# Changes in a helical minibinder against the ribonuclease VapC from *Brevundimonas*

## Target, site and starting binder

The target is VapC from *Brevundimonas*, a ribonuclease that belongs to a family of toxins from bacterial toxin–antitoxin pairs; the chain used here may be one domain of it. The binder is a minibinder of 72 residues. Structures are predicted, and whether a change strengthens, weakens or preserves binding is likewise judged by computation, not by measurement.

Target sequence: MIVTDASALVAILLEEDEATVFAEVLADHNALLSPVGYWEACVRMRNIYGDEGVRRLDLLLQSSGVRMEPITASTTRLASEAERRFGKRTSARLNLGDCFAYALAHERSAPLLYKGDDFSETDVVSAL

Starting binder sequence: SKAEKMVEIMELLKMLIKEEVPDMAKEDEEELKDIIEQLKENPTDENIRKKFDELVELMKKILKKKREREAQ

Here is the predicted structure of the unmutated complex.
Amino acid sequence: MIVTDASALVAILLEEDEATVFAEVLADHNALLSPVGYWEACVRMRNIYGDEGVRRLDLLLQSSGVRMEPITASTTRLASEAERRFGKRTSARLNLGDCFAYALAHERSAPLLYKGDDFSETDVVSAL
Amino acid sequence: SKAEKMVEIMELLKMLIKEEVPDMAKEDEEELKDIIEQLKENPTDENIRKKFDELVELMKKILKKKREREAQ
């Protein structure tokens, strides 16, 4: 089981260089997505394609079997702690969506699938 | 299975490019279909990577042809 960040989903939909690797990892695992990650992916895709971008994202979630995992009080406390440790005031510079992706991965003891080095200064395990 | 999930993702991407470029060359449409069928026929990890890469590159080519037509 893994957690995916919005960046991996967007990379597939935009046919970025990493699309093949990310699609393969999603095909090989059961993946969870934070609702905040979904919201962030919607914003990014809507900026590019309008509402059609959100339709594409929803279809990718269906095709890949990625499940949105509800936020709990526990997840929220972990995201708050992630912001303290790795947030925008630190060298790690995680945004809101990143903190919830980290929190879900930490709560589930699962690796995180993400693009680039966004989580490289955290203790999260990469799904790559 | 991994191959089945990958086929589902590839079928989605094929559907999306056909919607975006409904007047694509018939050869390109046939090649999109063939790429997916070749993965179904040989669903190894190596072929998964290879066929997904081929699909993405063909989609980029189709989009490039569309942009070139629109720029003229």

The site on the target is mostly helical and chemically mixed. Ala19, Ala23, Ala27, Leu59 and Leu60 offer small or greasy surface, with Ser63 and Ser64 beside them. Glu15, Asp17, Glu24 and Asp28 supply negative charge, and Arg55 and Arg56 supply positive charge. The binder meets this surface with helix 1 and helix 3. In the starting model, helix 1 runs from Lys2, near target Glu24 and Asp28, to Glu20, near target Arg56. Helix 3 places Phe52 against Ala19, Thr20 and Ala23 of the target, and its later residues near Glu15.

## E8A/D53S

In this model, E8A/D53S appears to leave the binder no better or worse at binding the target, so neither change is carried forward. Binder Glu8, on helix 1, packs against target Ser63, and Ala8 still does. On helix 3, Asp53 both hydrogen-bonds to and packs on target Thr20; Ser53 keeps the hydrogen bond but loses the packing. The likely reason for the even result is that the main contact survives at each position.

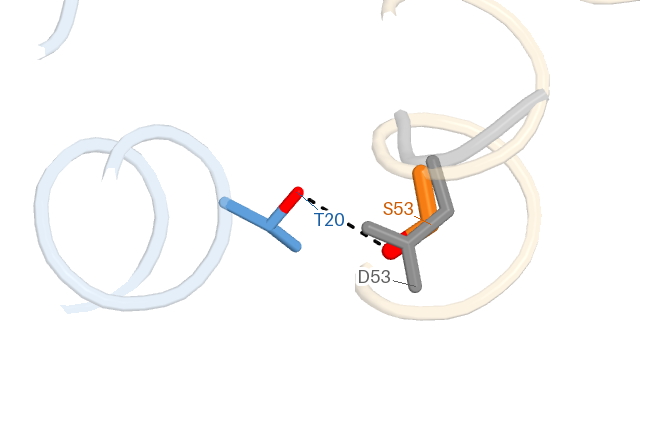
D53S on the binder, with target Thr20; the old side chain is gray, the new one orange and the target's residue blue. Here and below, any dashes link polar atoms that lie close in one sampled model; a bond that most other predictions lack is treated as absent in the text.

## I9M/E20D

Entry for I9M/E20D; relative to the best design so far, predicted binding improves, and both changes are carried forward. Binder Ile9, in the middle of helix 1, packs on target Leu60, Ser63 and Ser64. Met9 keeps those contacts and also reaches Ala23 and Ala27. Asp20 preserves the salt bridge that Glu20 makes with target Arg56, while binder Leu12 loses its packing on Ser63. The wider nonpolar contact of the longer methionine probably helps, though the two changes are not tested apart.

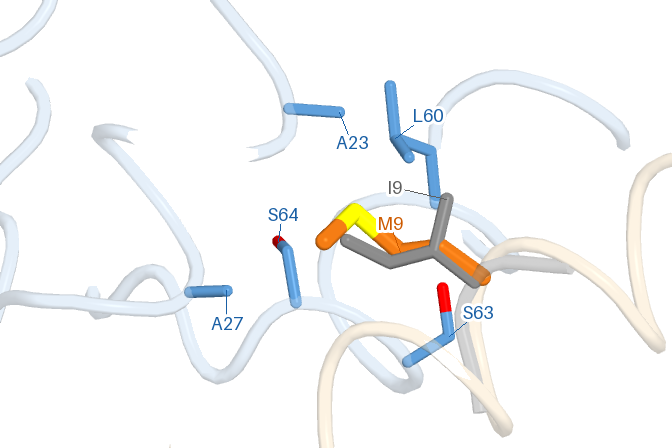
I9M on the binder, with target Ala23, Ala27, Leu60, Ser63 and Ser64.

## K5S/L16R

The K5S/L16R mutant, set against the best design so far, is predicted to be a much weaker binder of the target, and it is set aside. Lys5 packs on target Ala27 and its side chain hydrogen-bonds to the backbone of His29; Leu16 packs on target Arg56. The mutant's complex is not modelled reliably enough to read its new contacts. One plausible problem is that R16 brings positive charge towards Arg56, while the short Ser5 may not reach as far as lysine. The share of each change is unknown.

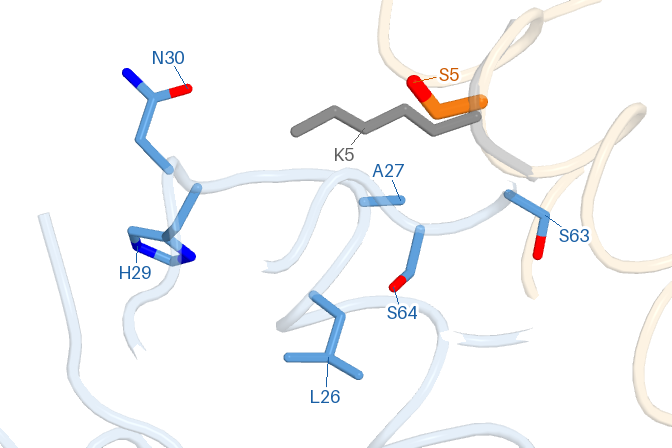
K5S laid onto the earlier design's pose, with target Leu26, Ala27, His29, Asn30, Ser63 and Ser64.

## K2R/D53H

With K2R/D53H, the binder is expected to bind much less tightly, and the best design so far stays as it was. Lys2, near the start of helix 1, packs on target Glu24, Ala27 and Asp28 and forms salt bridges with both acids. Arg2 keeps only Asp28. His53 hardly meets Thr20, losing the hydrogen bond of Asp53, and the neighbouring Phe52 no longer packs on Ala19. The loss of contacts at both ends may explain the fall, and shows that keeping the charge at position 2 does not guarantee keeping its partners.

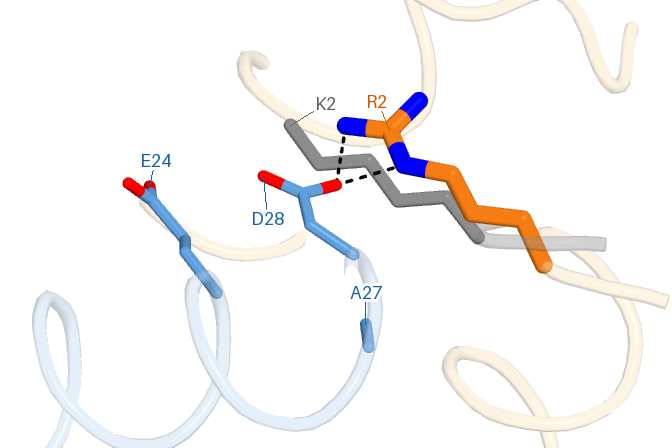
K2R on the binder, with target Glu24, Ala27 and Asp28.

## K5W/M9N/E19W/D20Q

Against the best design so far, K5W/M9N/E19W/D20Q is predicted to leave the binder a much poorer binder, and nothing is carried forward. All four positions lie on helix 1. Before the changes, Lys5 holds Ala27 and the backbone of His29, Met9 covers the patch from Ala23 to Ser64, Glu19 pairs with Arg55 despite lying close to Glu52, and Asp20 pairs with Arg56. No dependable placement emerges for the new side chains. The changes do remove both acids that face the target's arginines and put a polar residue in place of Met9, which may together be too much to lose.

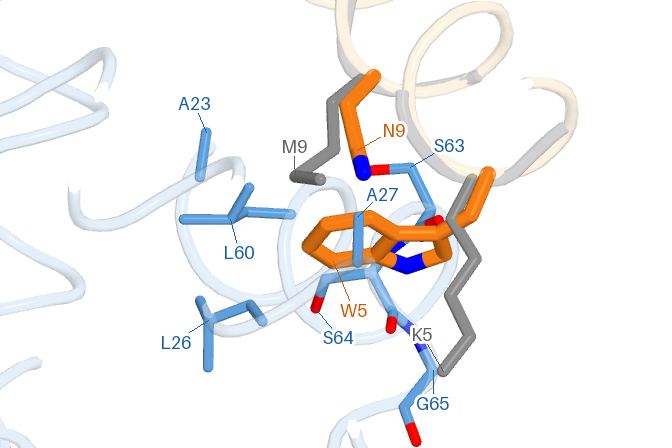
K5W and M9N laid onto the earlier design's pose, with target Ala23, Leu26, Ala27, Leu60, Ser63, Ser64 and Gly65.

## K5Y/M9F/E19Q/F52Y

Relative to the best design so far, K5Y/M9F/E19Q/F52Y is predicted to make the interaction with the target much weaker, and the mutant is dropped. Here two aromatic residues enter helix 1, Glu19 loses its charge, and Phe52 on helix 3, which packs on Ala19, Thr20 and Ala23, gains a hydroxyl. Again the model is too uncertain to show what the new residues touch. Bulky rings at positions 5 and 9 may fit poorly where lysine and methionine lie, but the contacts cannot confirm this or single out one change.

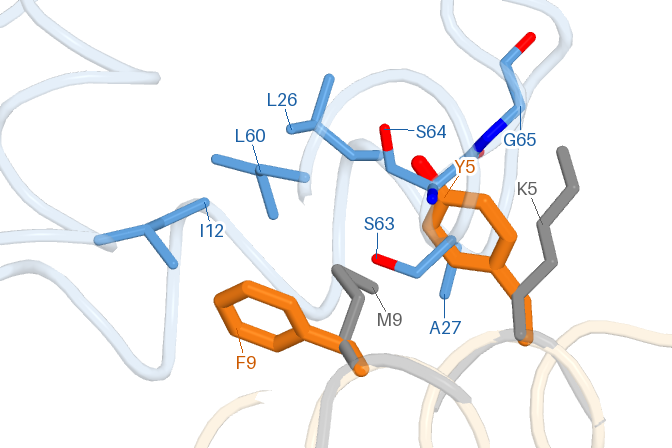
K5Y and M9F laid onto the earlier design's pose, with target Ile12, Leu26, Ala27, Leu60, Ser63, Ser64 and Gly65.

## K50L/D53S

In this model, K50L/D53S appears to leave the binder no better or worse at binding the target, and the best design so far is kept. Position 50, on helix 3, has no lasting contact with the target either as lysine or as leucine. Ser53 once more holds its hydrogen bond to target Thr20 without the packing of Asp53. An even result is what these contacts would suggest.

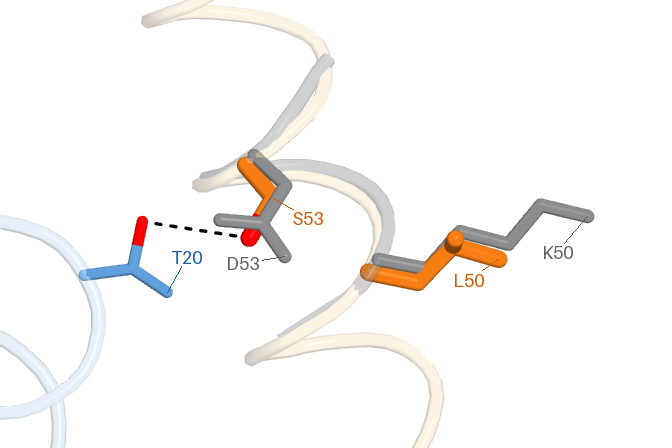
K50L and D53S on the binder, with target Thr20.

## D20H/R49N

Entry for D20H/R49N; relative to the best design so far, predicted binding deteriorates greatly, and neither change is kept. Asp20 gives up its salt bridge with target Arg56, and His20 finds no stable partner. On helix 3, Arg49 has a salt bridge with target Glu24, which Asn49 replaces with a hydrogen bond. Phe52 also loses its packing on Ala19. The likely cause is the loss of two charge pairs at once, so the cost of either alone stays open.

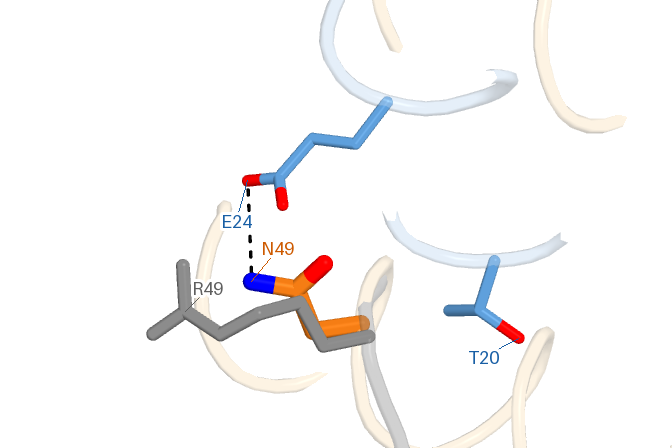
R49N on the binder, with target Thr20 and Glu24.

## K2N/L16Y/E19P/M59R

The K2N/L16Y/E19P/M59R mutant, set against the best design so far, is predicted to be a much weaker binder of the target and is not carried forward. Lys2 loses the charge that pairs with Glu24 and Asp28, Leu16 becomes aromatic, and Glu19 gives way to proline. On helix 3, Met59, which packs on target Glu15, becomes arginine. The new contacts cannot be read with confidence. Proline disfavours the interior of a helix, so E19P may disturb helix 1 itself, but the other changes could contribute as well.

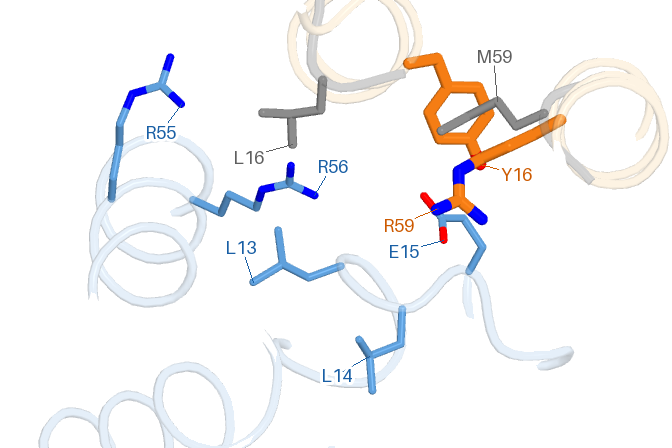
L16Y and M59R laid onto the earlier design's pose, with target Leu13, Leu14, Glu15, Arg55 and Arg56.

## K2E/L13Q

With K2E/L13Q, the binder is expected to bind much less tightly, and the best design so far is unchanged. K2E reverses the charge facing target Glu24 and Asp28, turning attraction into probable repulsion. Leu13, also on helix 1, makes only slight contact with target Ile12, so its replacement by glutamine has little to lose at the interface itself. No settled pose is available for either new residue, and the two effects are not separated.

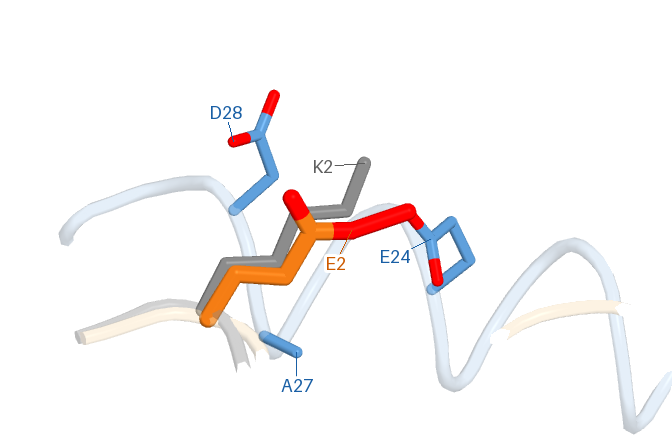
K2E on the binder, with target Glu24, Ala27 and Asp28.

## V56I/M59I

Against the best design so far, V56I/M59I is predicted to leave the binder a better binder, and both changes join Met9 and Asp20. Val56 and Met59 sit on helix 3 and pack on target Glu15. Ile56 keeps that contact and adds Ala19, while Ile59 still packs on Glu15. The extra nonpolar contact at Ala19 is the clearest candidate for the gain, although M59I may also play a part.

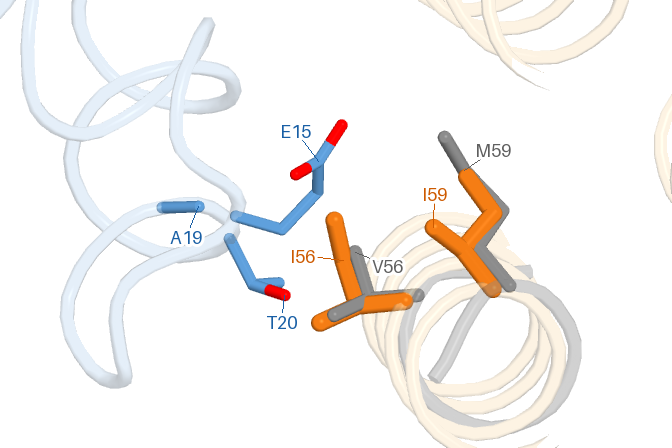
V56I and M59I on the binder, with target Glu15, Ala19 and Thr20.

## E8S/E27A

Relative to the best design so far, E8S/E27A is predicted to make the interaction with the target neither stronger nor weaker, and neither change is adopted here. Ser8 packs on target Ser63 as Glu8 does. Position 27, on helix 2, has no steady contact with the target before or after. With E8A also part of an even result, position 8 seems undemanding, probably because its contact is small.

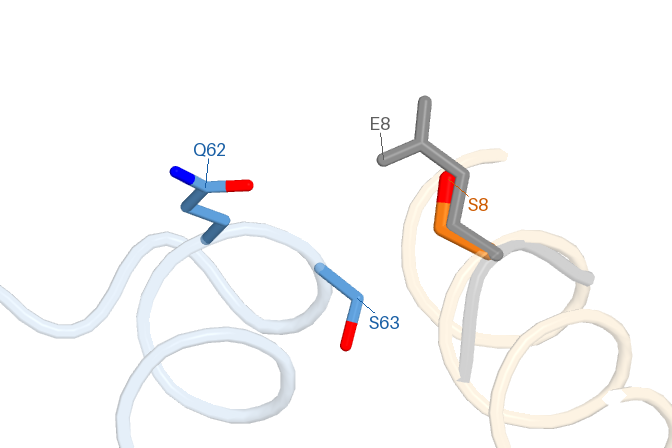
E8S on the binder, with target Gln62 and Ser63.

## L12K/I56L

In this model, L12K/I56L appears to leave the binder much worse at binding the target, and the mutant is set aside. Leu12, on helix 1, packs on target Leu59 and Leu60; Lys12 retains only Leu59. Leu56 keeps Glu15 but loses Ala19. Phe52 also leaves Ala19, Ile59 leaves Glu15, and Lys60 loses a salt bridge with Asp17, while Met15 gains packing on Leu59. A charged residue suits the leucine patch poorly, which may account for much of the loss, but I56L is not excluded.

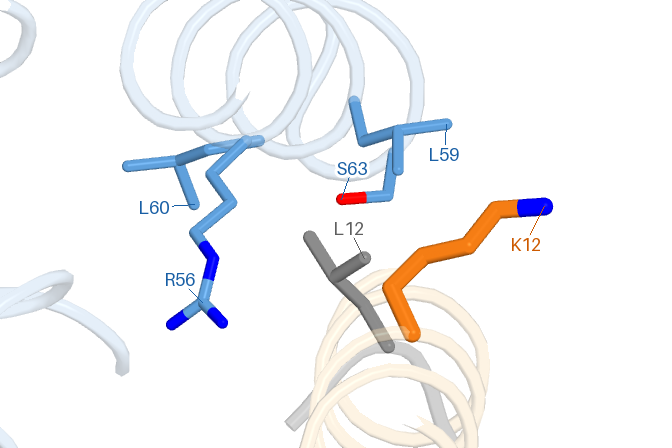
L12K on the binder, with target Arg56, Leu59, Leu60 and Ser63.

## E8S/L39A/D53S/L63K

Entry for E8S/L39A/D53S/L63K; relative to the best design so far, predicted binding improves, and all four changes are carried forward. Ser8 keeps its packing on Ser63, Ser53 keeps its hydrogen bond to Thr20, and position 39, on helix 2, touches nothing steadily in either form. Lys63, near the end of helix 3, forms a new salt bridge with target Glu15, where Leu63 has no steady contact. There are costs: Met9 loses Ala27, Phe52 loses Ala19, and binder Glu57 now lies close to Asp17, a like charge. The new charge pair is the likeliest source of the gain, but no mutant isolates it.

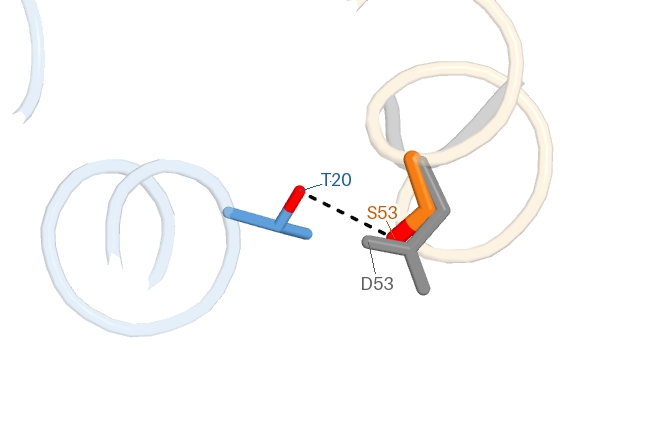
D53S on the binder, with target Thr20.

## D45E/I56T

The D45E/I56T mutant, set against the best design so far, is predicted to be a weaker binder of the target, and neither change is kept. On helix 3, both Asp45 and Glu45 lie near target Glu24, an acid facing an acid. Thr56 still packs on Glu15 but loses the contact of Ile56 with Ala19, and Lys2 loses its salt bridge with Asp28. The smaller, more polar threonine is a reasonable explanation, though D45E may contribute.

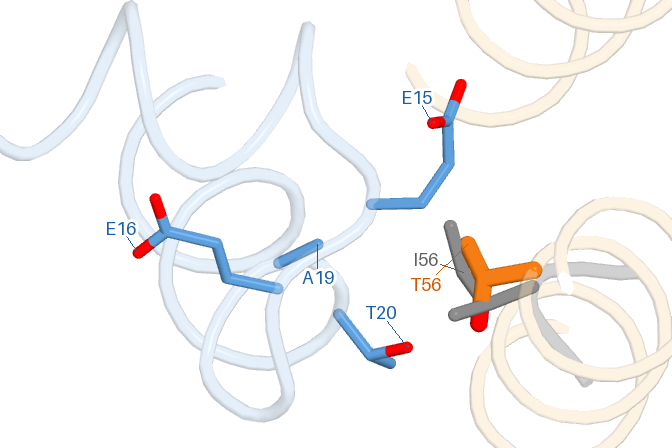
I56T on the binder, with target Glu15, Glu16, Ala19 and Thr20.

## K5Y/R49A/I59L/K60V

With K5Y/R49A/I59L/K60V, the binder is expected to bind much less tightly, and the best design so far stands. Tyr5 packs on target Ala27, Ser64 and Gly65 but loses the hydrogen bond from Lys5 to the backbone of His29. Ala49 still packs on Glu24 without the salt bridge of Arg49. Leu59 packs on Glu15 as Ile59 does, and Val60 gives up the salt bridge with Asp17 for little more than a glancing contact with Glu15. The removal of three positive charges beside an acidic region probably matters most, even though the like-charge contacts of Asp45 and Glu57 also disappear.

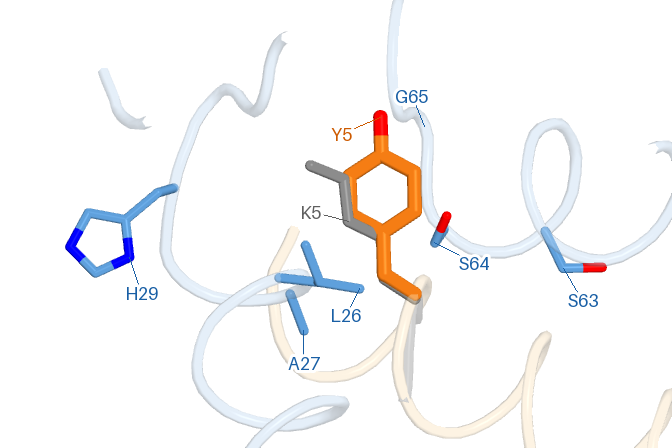
K5Y on the binder, with target Leu26, Ala27, His29, Ser63, Ser64 and Gly65.

## E19Q/K60D

Against the best design so far, E19Q/K60D is predicted to leave the binder an unchanged binder, and neither change is carried forward. Glu19 has a salt bridge with target Arg55 but lies close to Glu52; Gln19 hydrogen-bonds to both. Asp60 loses the salt bridge with Asp17 and finds no steady partner, while the like-charge contact between Glu57 and Asp17 also goes. Gains at position 19 may offset the loss at position 60, but the pair cannot show this directly.

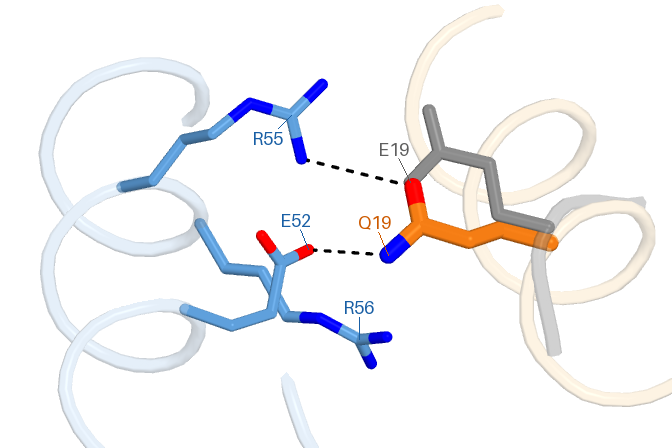
E19Q on the binder, with target Glu52, Arg55 and Arg56.

## The resulting design

The overall best is the E8S/L39A/D53S/L63K mutant, which also carries I9M, E20D, V56I and M59I. It is predicted to bind far better than the starting design, and its interface is modelled with confidence.

Final binder sequence: SKAEKMVSMMELLKMLIKEDVPDMAKEDEEELKDIIEQAKENPTDENIRKKFSELIELIKKIKKKKREREAQ

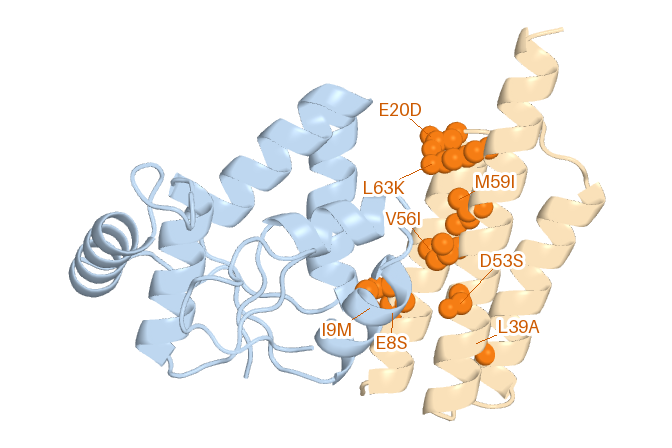
The whole final complex, with the target in pale blue, the binder in pale orange and the side chains that differ from the start as orange spheres.

## What this site wants from a binder

The predictions favor a binder that matches the target's charges around a nonpolar centre. Near target Glu24 and Asp28, they favor lysine at position 2 and arginine at position 49; every mutant that alters either is much weaker, though always alongside other changes. Lysine at position 5 is best kept for the same reason, since serine, tryptophan and tyrosine all appear only in much weaker mutants. Lys63 is a promising partner for Glu15, whereas Lys60 seems replaceable, at least alongside E19Q.

Facing the target's arginines, an acid at position 20 is favored, with both glutamate and aspartate able to pair with Arg56. Position 19 accepts glutamine in one even pair, while tryptophan and proline occur only in much weaker mutants.

In the centre, the predictions favor flexible or branched nonpolar side chains: methionine at position 9, leucine at 12 and 16, phenylalanine at 52 and isoleucine at 56. Polar, charged or oversized replacements there are best avoided, with the caution that none is tested alone. Positions 8 and 53 are more forgiving: small residues serve at 8, and serine serves at 53 by holding Thr20, where histidine does not. Positions 27, 39 and 50, away from steady contact, leave room for change.